# Shaping a helical minibinder against a head-tail adaptor protein

This site on the head-tail adaptor protein from Lactobacillaceae posed a mixed chemical problem: greasy side chains lay among charged groups and exposed backbone, so a binder had to cover the former without leaving the latter short of partners.

Target: MKLARRGQRTVYLRRRILRTDDEGNSIHSWGSAVPLQVTMQPAGGSVNAAIYGNDLTYMKSLMYQGKQIIEGINENDGICVMVSKDADDPDYKIISISTYSDHLNVLIKKVDTHAGN

Starting minibinder, 94 residues: SLVKKARKAFEKALKELKKYIKTKKKKDHDKLYKAVVELDKVSHKLKNSPNGKKYNALLEMLDQVMSDAVNGEEGPEEDAKELEEDIEEVFKNQ

Predicted complex (target, then binder):
Amino acid sequence: MKLARRGQRTVYLRRRILRTDDEGNSIHSWGSAVPLQVTMQPAGGSVNAAIYGNDLTYMKSLMYQGKQIIEGINENDGICVMVSKDADDPDYKIISISTYSDHLNVLIKKVDTHAGN
Amino acid sequence: SLVKKARKAFEKALKELKKYIKTKKKKDHDKLYKAVVELDKVSHKLKNSPNGKKYNALLEMLDQVMSDAVNGEEGPEEDAKELEEDIEEVFKNQ
């Protein structure tokens, strides 16, 4: 493995599916895993620090050049990073998507199972 | 120092990764996951340091091996050995 070229990695997109149960409540489920090739790094930059503050420690920035993610559509979808692609719940959620000329910047945040930590 | 904390965090995450690869037990995944969370925090603090890109590359390698192991892919044992060598290489002069 060579460090520089190995910056690309696979993560798994799980689309958020909204449904209504028999009692009329909104519920969520997660779609099938879609593999994405991304560059992943800690979230940073002065603008993100101003917006997210301490949450930035739990966030990652993805660079993505494919067509499976679209700004305005895939916000709140899940990303499986450290859990099985088929896990009941993804361990990350898409917070924001910014479109640039040749890639997307996708901010993801770890799903908080230990609020206040 | 923060660099020494990073080395310890990588070594702990690697130890837990090797254990999970062998056992595939949920409790070992949980321990590994916690070690990676701590490693993420240290790597975040070092992102702008002289070797920050190298630390991130090691972290991405570790994350990929963990993902492959949790998804039942071939290769995690060999890749963990390569990761150990890369960790030693990055930290040998620090």
């Amino acid at each position: 493995m060579k460090l520089a070229r190995r910056g690309q990695r696979t993560v798994y997109l799980r689309r958020r599916i909204l449904r209504t149960d028999d009692e009329g409540n909104s519920i969520h489920s997660w779609g099938s895993a879609v593999p994405l090739q991304v560059t992943m790094q800690p979230a940073g930059g002065s603008v993100n620090a101003a917006i997210y503050g301490n949450d930035l420690t739990y966030m990652k920035s993805l660079m993505y050049q494919g067509k499976q993610i679209i700004e305005g559509i895939n916000e709140n979808d899940g990303i499986c990073v450290m859990v099985s692609k088929d896990a009941d719940d993804p361990d990350y959620k898409i917070i924001s998507i910014s479109t640039y000329s040749d890639h997307l910047n996708v901010l993801i945040k770890k799903v908080d199972t230990h609020a206040g930590n | 120092s923060l660099v020494k904390k990073a080395r310890k965090a990588f070594e702990k995450a690697l130890k837990e990764l090797k254990k999970y690869i062998k056992t595939k037990k949920k409790k070992d995944h949980d321990k590994l996951y916690k070690a990676v969370v701590e490693l993420d925090k240290v790597s975040h603090k070092l992102k702008n340091s002289p070797n920050g890109k190298k630390y991130n590359a090691l972290l991405e390698m570790l994350d990929q091996v963990m993902s492959d192991a949790v998804n039942g892919e071939e290769g995690p044992e060999e890749d963990a050995k390569e990761l150990e060598e890369d960790i030693e290489e990055v930290f040998k002069n620090q």

The structures, and whether each change favored binding, came from computation and were never checked by experiment. Each mutant was made from the best design so far, called the template, and its changes were carried forward only where stated.

## 1. K41D

Lys41, on the binder's second helix, rested against target Thr57 and Tyr58. Aspartate here was expected to hurt. No reliable binding geometry emerged, but such a short, charged side chain probably could not reach those neighbors as lysine had.

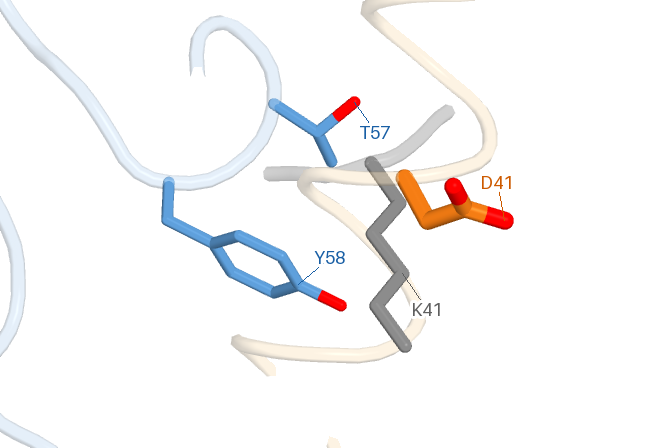
K41D beside target Thr57 and Tyr58, with the old side chain gray, the new one orange and target residues blue. In every panel, a dashed line is a polar contact in that particular model; the description keeps to bonds found in a majority of the models.

## 2. D40P/A57G

Binder Asp40, in helix 2, formed salt bridges with target Lys60 and Lys110, while Ala57 in helix 3 grazed target Leu3. The pair was expected to hurt badly, and the complex could not be modelled with confidence. Proline removes the charge, and both replacements tend to destabilize helices, so either could have contributed.

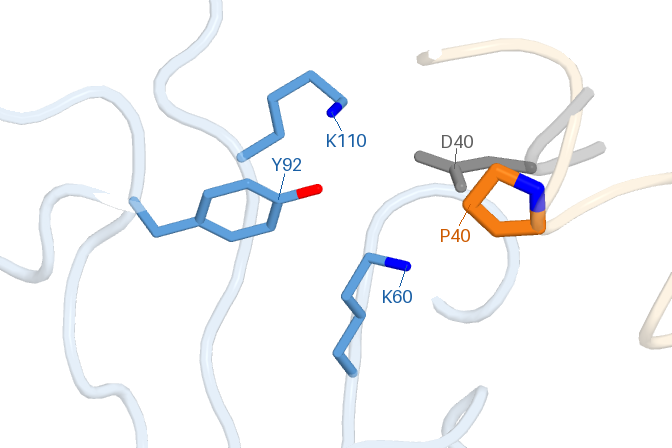
D40P overlaid on the template's pose, near target Lys60, Tyr92 and Lys110.

## 3. N71D

From helix 3, binder Asn71 hydrogen-bonded to target Ser84 and the backbone of Lys85. Aspartate was expected to hurt greatly, and the binder's placement became uncertain. The two side chains are nearly the same shape, so the likely trouble was the added charge or the loss of the amide's hydrogen-bond donor.

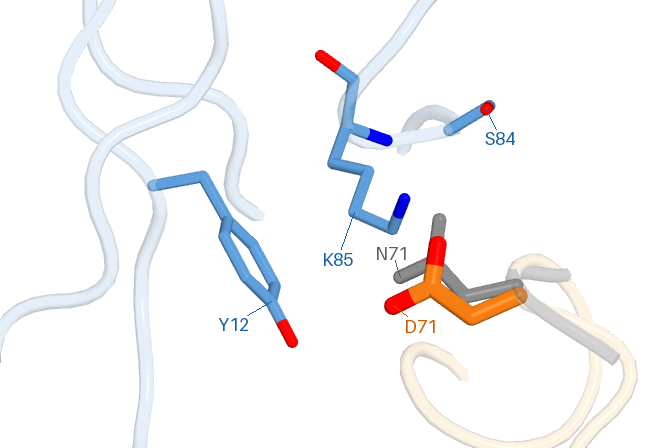
N71D overlaid on the template's pose, near target Tyr12, Ser84 and Lys85.

## 4. E60H

Binder Glu60, in helix 3, lay against target Met40. Histidine was expected to make little difference. It only brushed target Gly7, Arg9 and Met40. Elsewhere, binder Asp63 gained a backbone hydrogen bond with target Arg9 while binder Tyr33 lost its bond to target Asp91, perhaps an even trade.

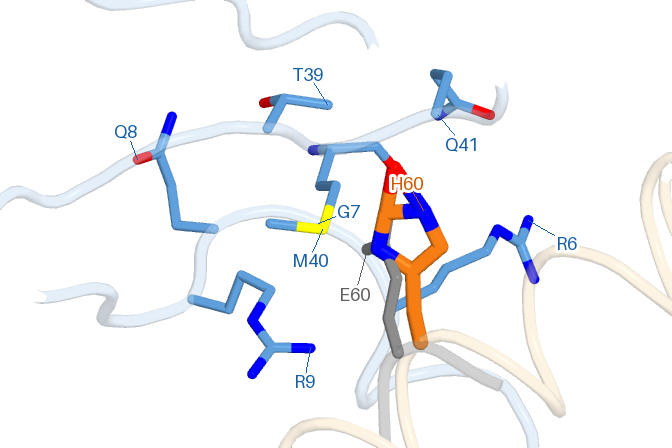
E60H among target Gly7, Arg9 and Met40.

## 5. Y33R

Tyr33 on binder helix 2 covered target Met82 and Asp91 and hydrogen-bonded to the latter. Arginine was expected to hurt severely. There was no dependable model to inspect, but the ring plausibly offered the methionine a flat, nonpolar face that arginine could not replace.

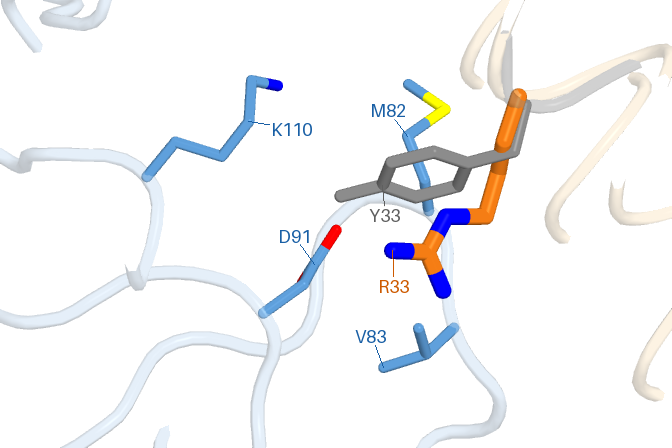
Y33R overlaid on the template's pose, near target Met82, Asp91 and Lys110.

## 6. E82H

Binder Glu82, in helix 4, made only glancing contact with target Met1. Predicted binding stayed about level. Histidine found no lasting partner, suggesting that this peripheral position contributed little.

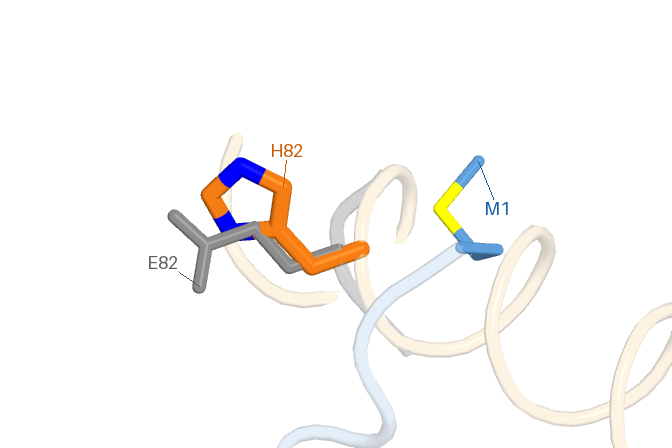
E82H near target Met1.

## 7. L59F

Leu59 in binder helix 3 just reached target Lys60. Phenylalanine was expected to hurt a great deal, leaving no convincing bound arrangement. That faint contact did not explain the penalty, though the larger ring may have crowded the interface or the binder's own helices.

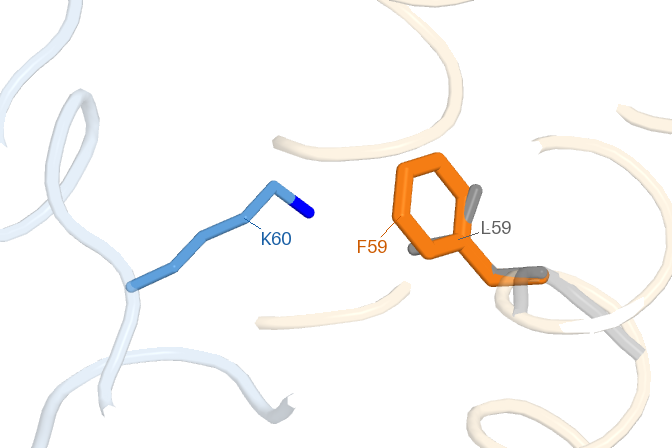
L59F overlaid on the template's pose, near target Lys60.

## 8. M66F

Binder Met66, in helix 3, leaned on target Met82. Phenylalanine was expected neither to help nor to hurt. It kept that contact, and binder Tyr33 picked up target His114. Apparently either hydrophobic side chain could cover the methionine.

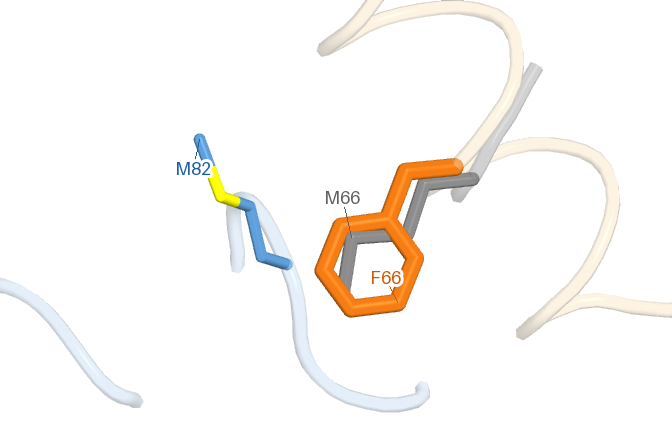
M66F beside target Met82.

## 9. Q64W

Gln64 reached from binder helix 3 to hydrogen-bond with the backbone of target Thr10. Tryptophan was expected to hurt heavily. The model gave no trustworthy contacts, but a rigid indole would probably struggle to approach that strand as a slender amide could.

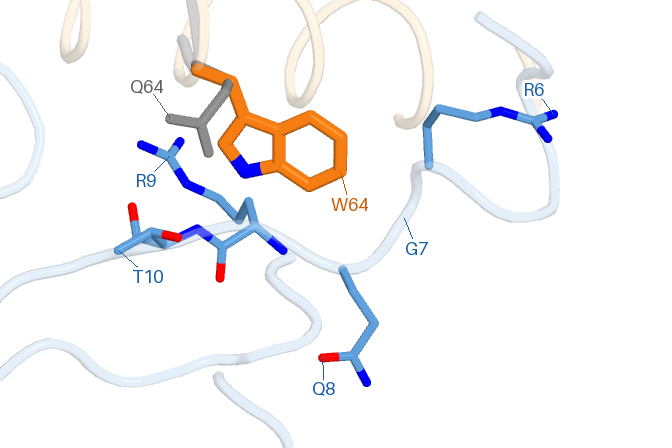
Q64W overlaid on the template's pose, near target Arg6 through Thr10.

## 10. V70F

Binder Val70, in helix 3, nestled against target loop residues Val83 and Ser84. The change was expected to hurt sharply, and the binder had no well-defined position. A compact valine probably filled the space available, leaving too little for a ring.

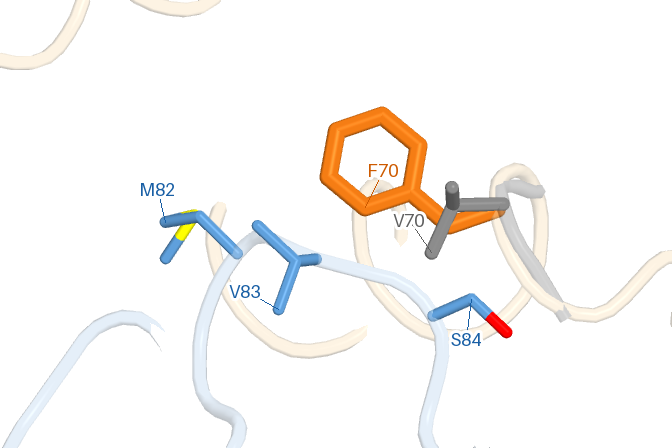
V70F overlaid on the template's pose, near target Met82, Val83 and Ser84.

## 11. N71F

Besides hydrogen-bonding to that target loop, binder Asn71 lay against its Lys85. Phenylalanine was expected to hurt badly, with no credible complex. Like aspartate, it lacks a side-chain donor, which suggested that the loop favored a small, neutral amide.

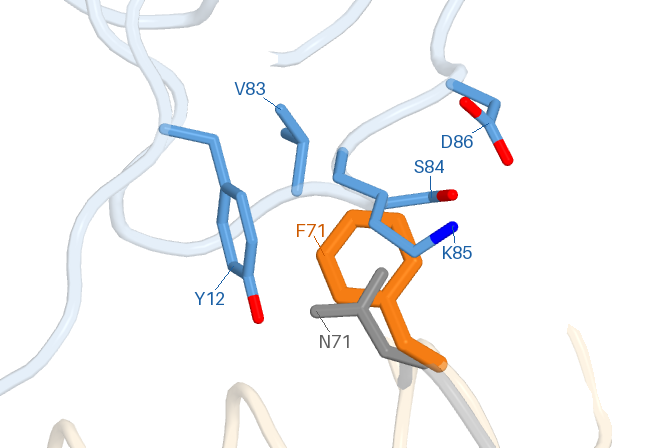
N71F overlaid on the template's pose, near target Tyr12, Ser84 and Lys85.

## 12. H29Y/K47I

In binder helix 2, His29 hydrogen-bonded to the backbone of target Met82, and Lys47 skimmed target Pro42, Ala43 and Gly44. Together the changes were expected to be roughly neutral. Tyr29 kept the backbone bond and Ile47 settled onto Pro42. Losses elsewhere may have offset this: binder Tyr33 no longer bonded to target Asp91, and binder Val37 and Lys41 parted from target Lys110 and Tyr58, respectively.

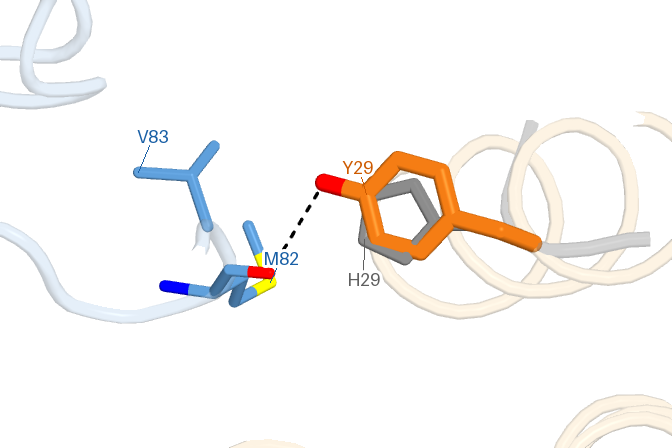
H29Y beside target Met82 and Val83.

## 13. H29Y/M66E

Binder His29 and Met66 both engaged target Met82, by a backbone hydrogen bond and by packing. Little change in binding was predicted, but the binder sat differently. Tyr29 now touched target Thr39 and Met63 and bonded to Gln41, while Glu66 formed a salt bridge with target Arg6. The tie therefore did not show that a charge was tolerated beside Met82.

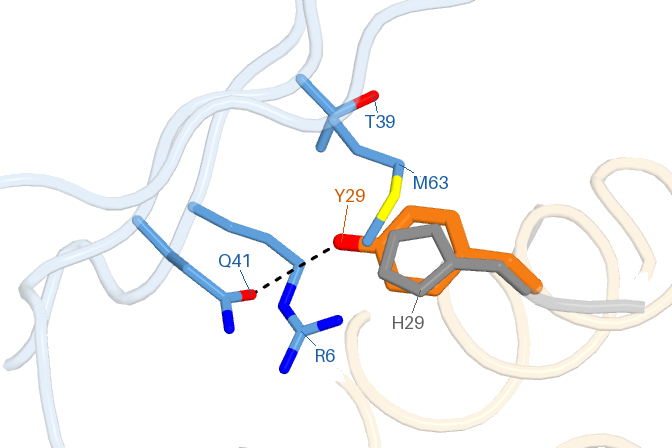
H29Y with the old binder overlaid on the new pose, near target Arg6, Thr39, Gln41 and Met63.

## 14. H44F

Binder His44, in helix 2, contacted target Pro42 and Thr57 and hydrogen-bonded to the backbone of Ala43. Phenylalanine was expected to help, and this mutant became the template. The ring lay against target Leu56 and Thr57, and binder Lys26 gained contact with target Asn117. Covering the leucine with a nonpolar ring probably outweighed the lost hydrogen bond.

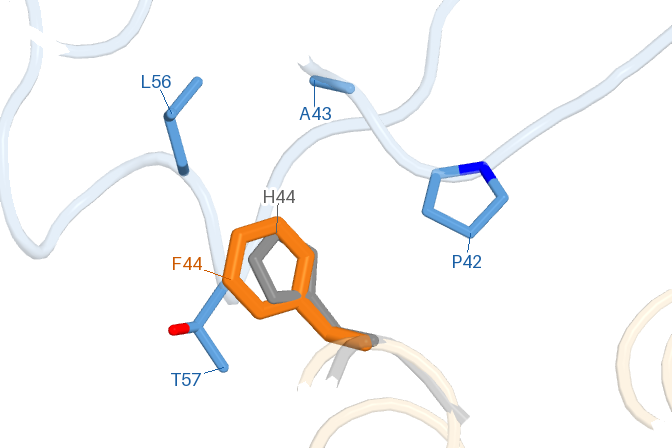
H44F among target Pro42, Ala43, Leu56 and Thr57.

## 15. E60N

In the new template, binder Glu60 touched target Met40 and formed a salt bridge with Arg9. Asparagine was expected to help greatly and was kept alongside H44F.

Asn60 rested against Arg9 and hydrogen-bonded to the Met40 backbone. That bond was a likelier cause than removal of the charge alone, since histidine had brought no benefit in the earlier template. Other contacts shifted too: binder Glu85 gained a salt bridge with target Lys2 and binder Asn71 regained its bond to target Ser84, while binder Tyr33 lost its bond to target Asp91.

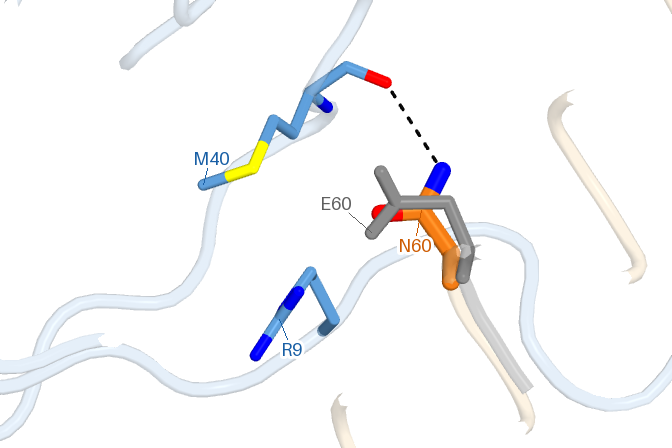
E60N beside target Arg9 and Met40.

## 16. F44Y

Binder Phe44 sat on target Leu56 and Thr57. Adding a hydroxyl was expected to hurt. Tyrosine kept both neighbors, but binder Leu58 and Asp86 lost touch with target Leu3, and the salt bridge from binder Glu85 to target Lys2 disappeared. Accommodating the polar group may have nudged the binder away from the target's N-terminus.

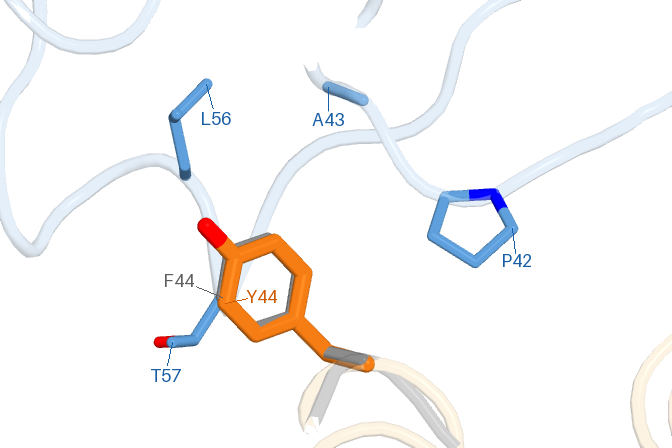
F44Y among target Pro42, Ala43, Leu56 and Thr57.

## 17. K41Q

Binder Lys41 now lay along target Tyr58. Glutamine was expected to leave binding much as it was. It hydrogen-bonded to the backbone of target Thr57 instead. A positive charge thus seemed unnecessary, and aspartate's earlier penalty more likely reflected its shortness or negative charge.

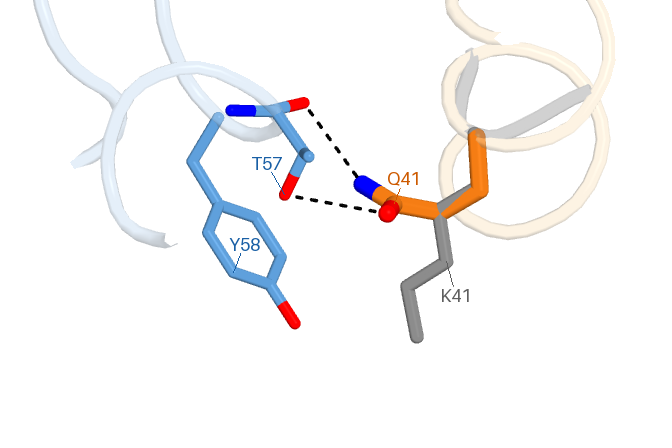
K41Q beside target Thr57 and Tyr58.

## 18. Y33R/Q64L

Binder Tyr33 contacted target Met82, Val83, Asp91 and His114, while binder Gln64 bonded to the target's Thr10 backbone. This combination was expected to hurt severely. Arg33 ended up near the like charge of target Lys110, and Leu64 scarcely reached target Arg9. Repulsion, lost packing and the missing hydrogen bond probably outweighed a new salt bridge from binder Asp63 to target Lys60. Y33R alone had been very costly earlier, so leucine's share remained unclear.

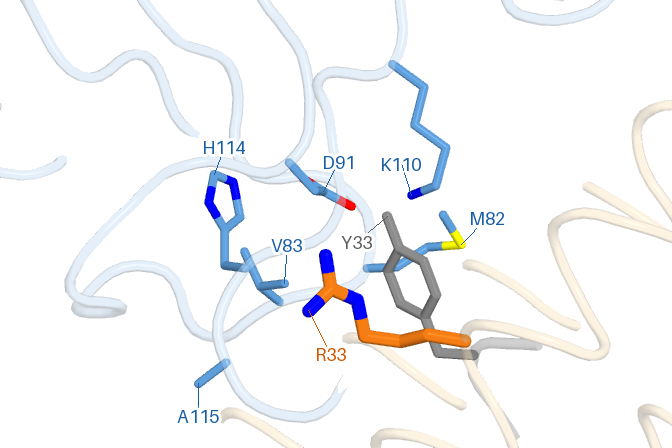
Y33R among target Met82, Val83, Asp91, Lys110 and His114.

## 19. D63E/M66L

In binder helix 3, Asp63 formed a salt bridge with target Arg9, and Met66 touched target Met82. The pair was expected to help, and both changes were kept.

Glu63 preserved the salt bridge and also reached Met82, which Leu66 still covered. Binder Gln64 replaced Leu58 against target Leu3, while binder Asn71 lost its bond to target Ser84 and binder Glu85 its bridge to target Lys2. Glutamate's extra methylene and leucine's branched shape may have improved the fit around Met82, but neither was tested alone.

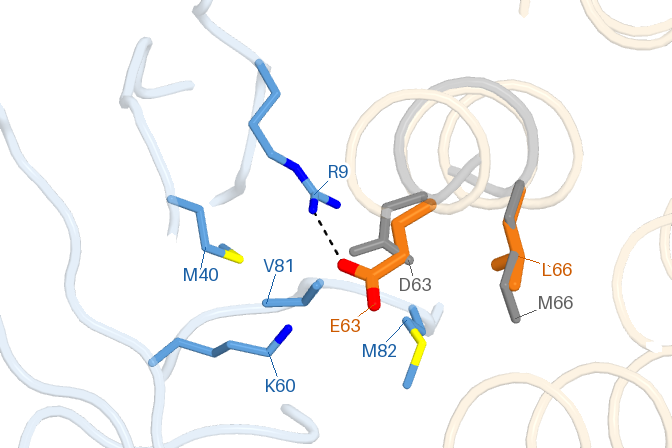
D63E/M66L among target Arg9, Met40, Lys60, Val81 and Met82.

## What the predictions favored

The best design carried H44F/E60N/D63E/M66L. Its interface was modelled with confidence, and it was predicted to bind far better than the start.

Final sequence: SLVKKARKAFEKALKELKKYIKTKKKKDHDKLYKAVVELDKVSFKLKNSPNGKKYNALLNMLEQVLSDAVNGEEGPEEDAKELEEDIEEVFKNQ

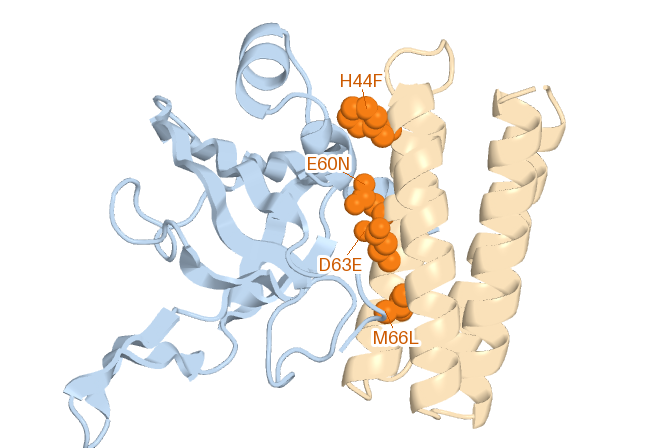
The whole final complex, with the target pale blue, the binder pale orange and side chains that differ from the start as orange spheres.

The predictions favored an interface carried by binder helices 2 and 3. Target Met82 was surrounded by the binder's aromatic Tyr33 and hydrophobic Val36 and Leu66, with compact Val70 on the adjoining loop. Binder position 44 did best with a nonpolar ring against target Leu56 and Thr57.

Around these patches, the favored binder offered acids to the target's basic residues: Asp40 to Lys60 and Lys110, and Glu63 to Arg9. It also offered neutral amides to exposed target backbone: Asn56 and Asn60 to Met40, Gln64 to Thr10, and Asn71 to Lys85.

On the binder, the predictions argued against bulky rings at 59, 64, 70 and 71, aspartate at 41 or 71, arginine at 33 and tyrosine at 44, as well as the paired helix breakers at 40 and 57.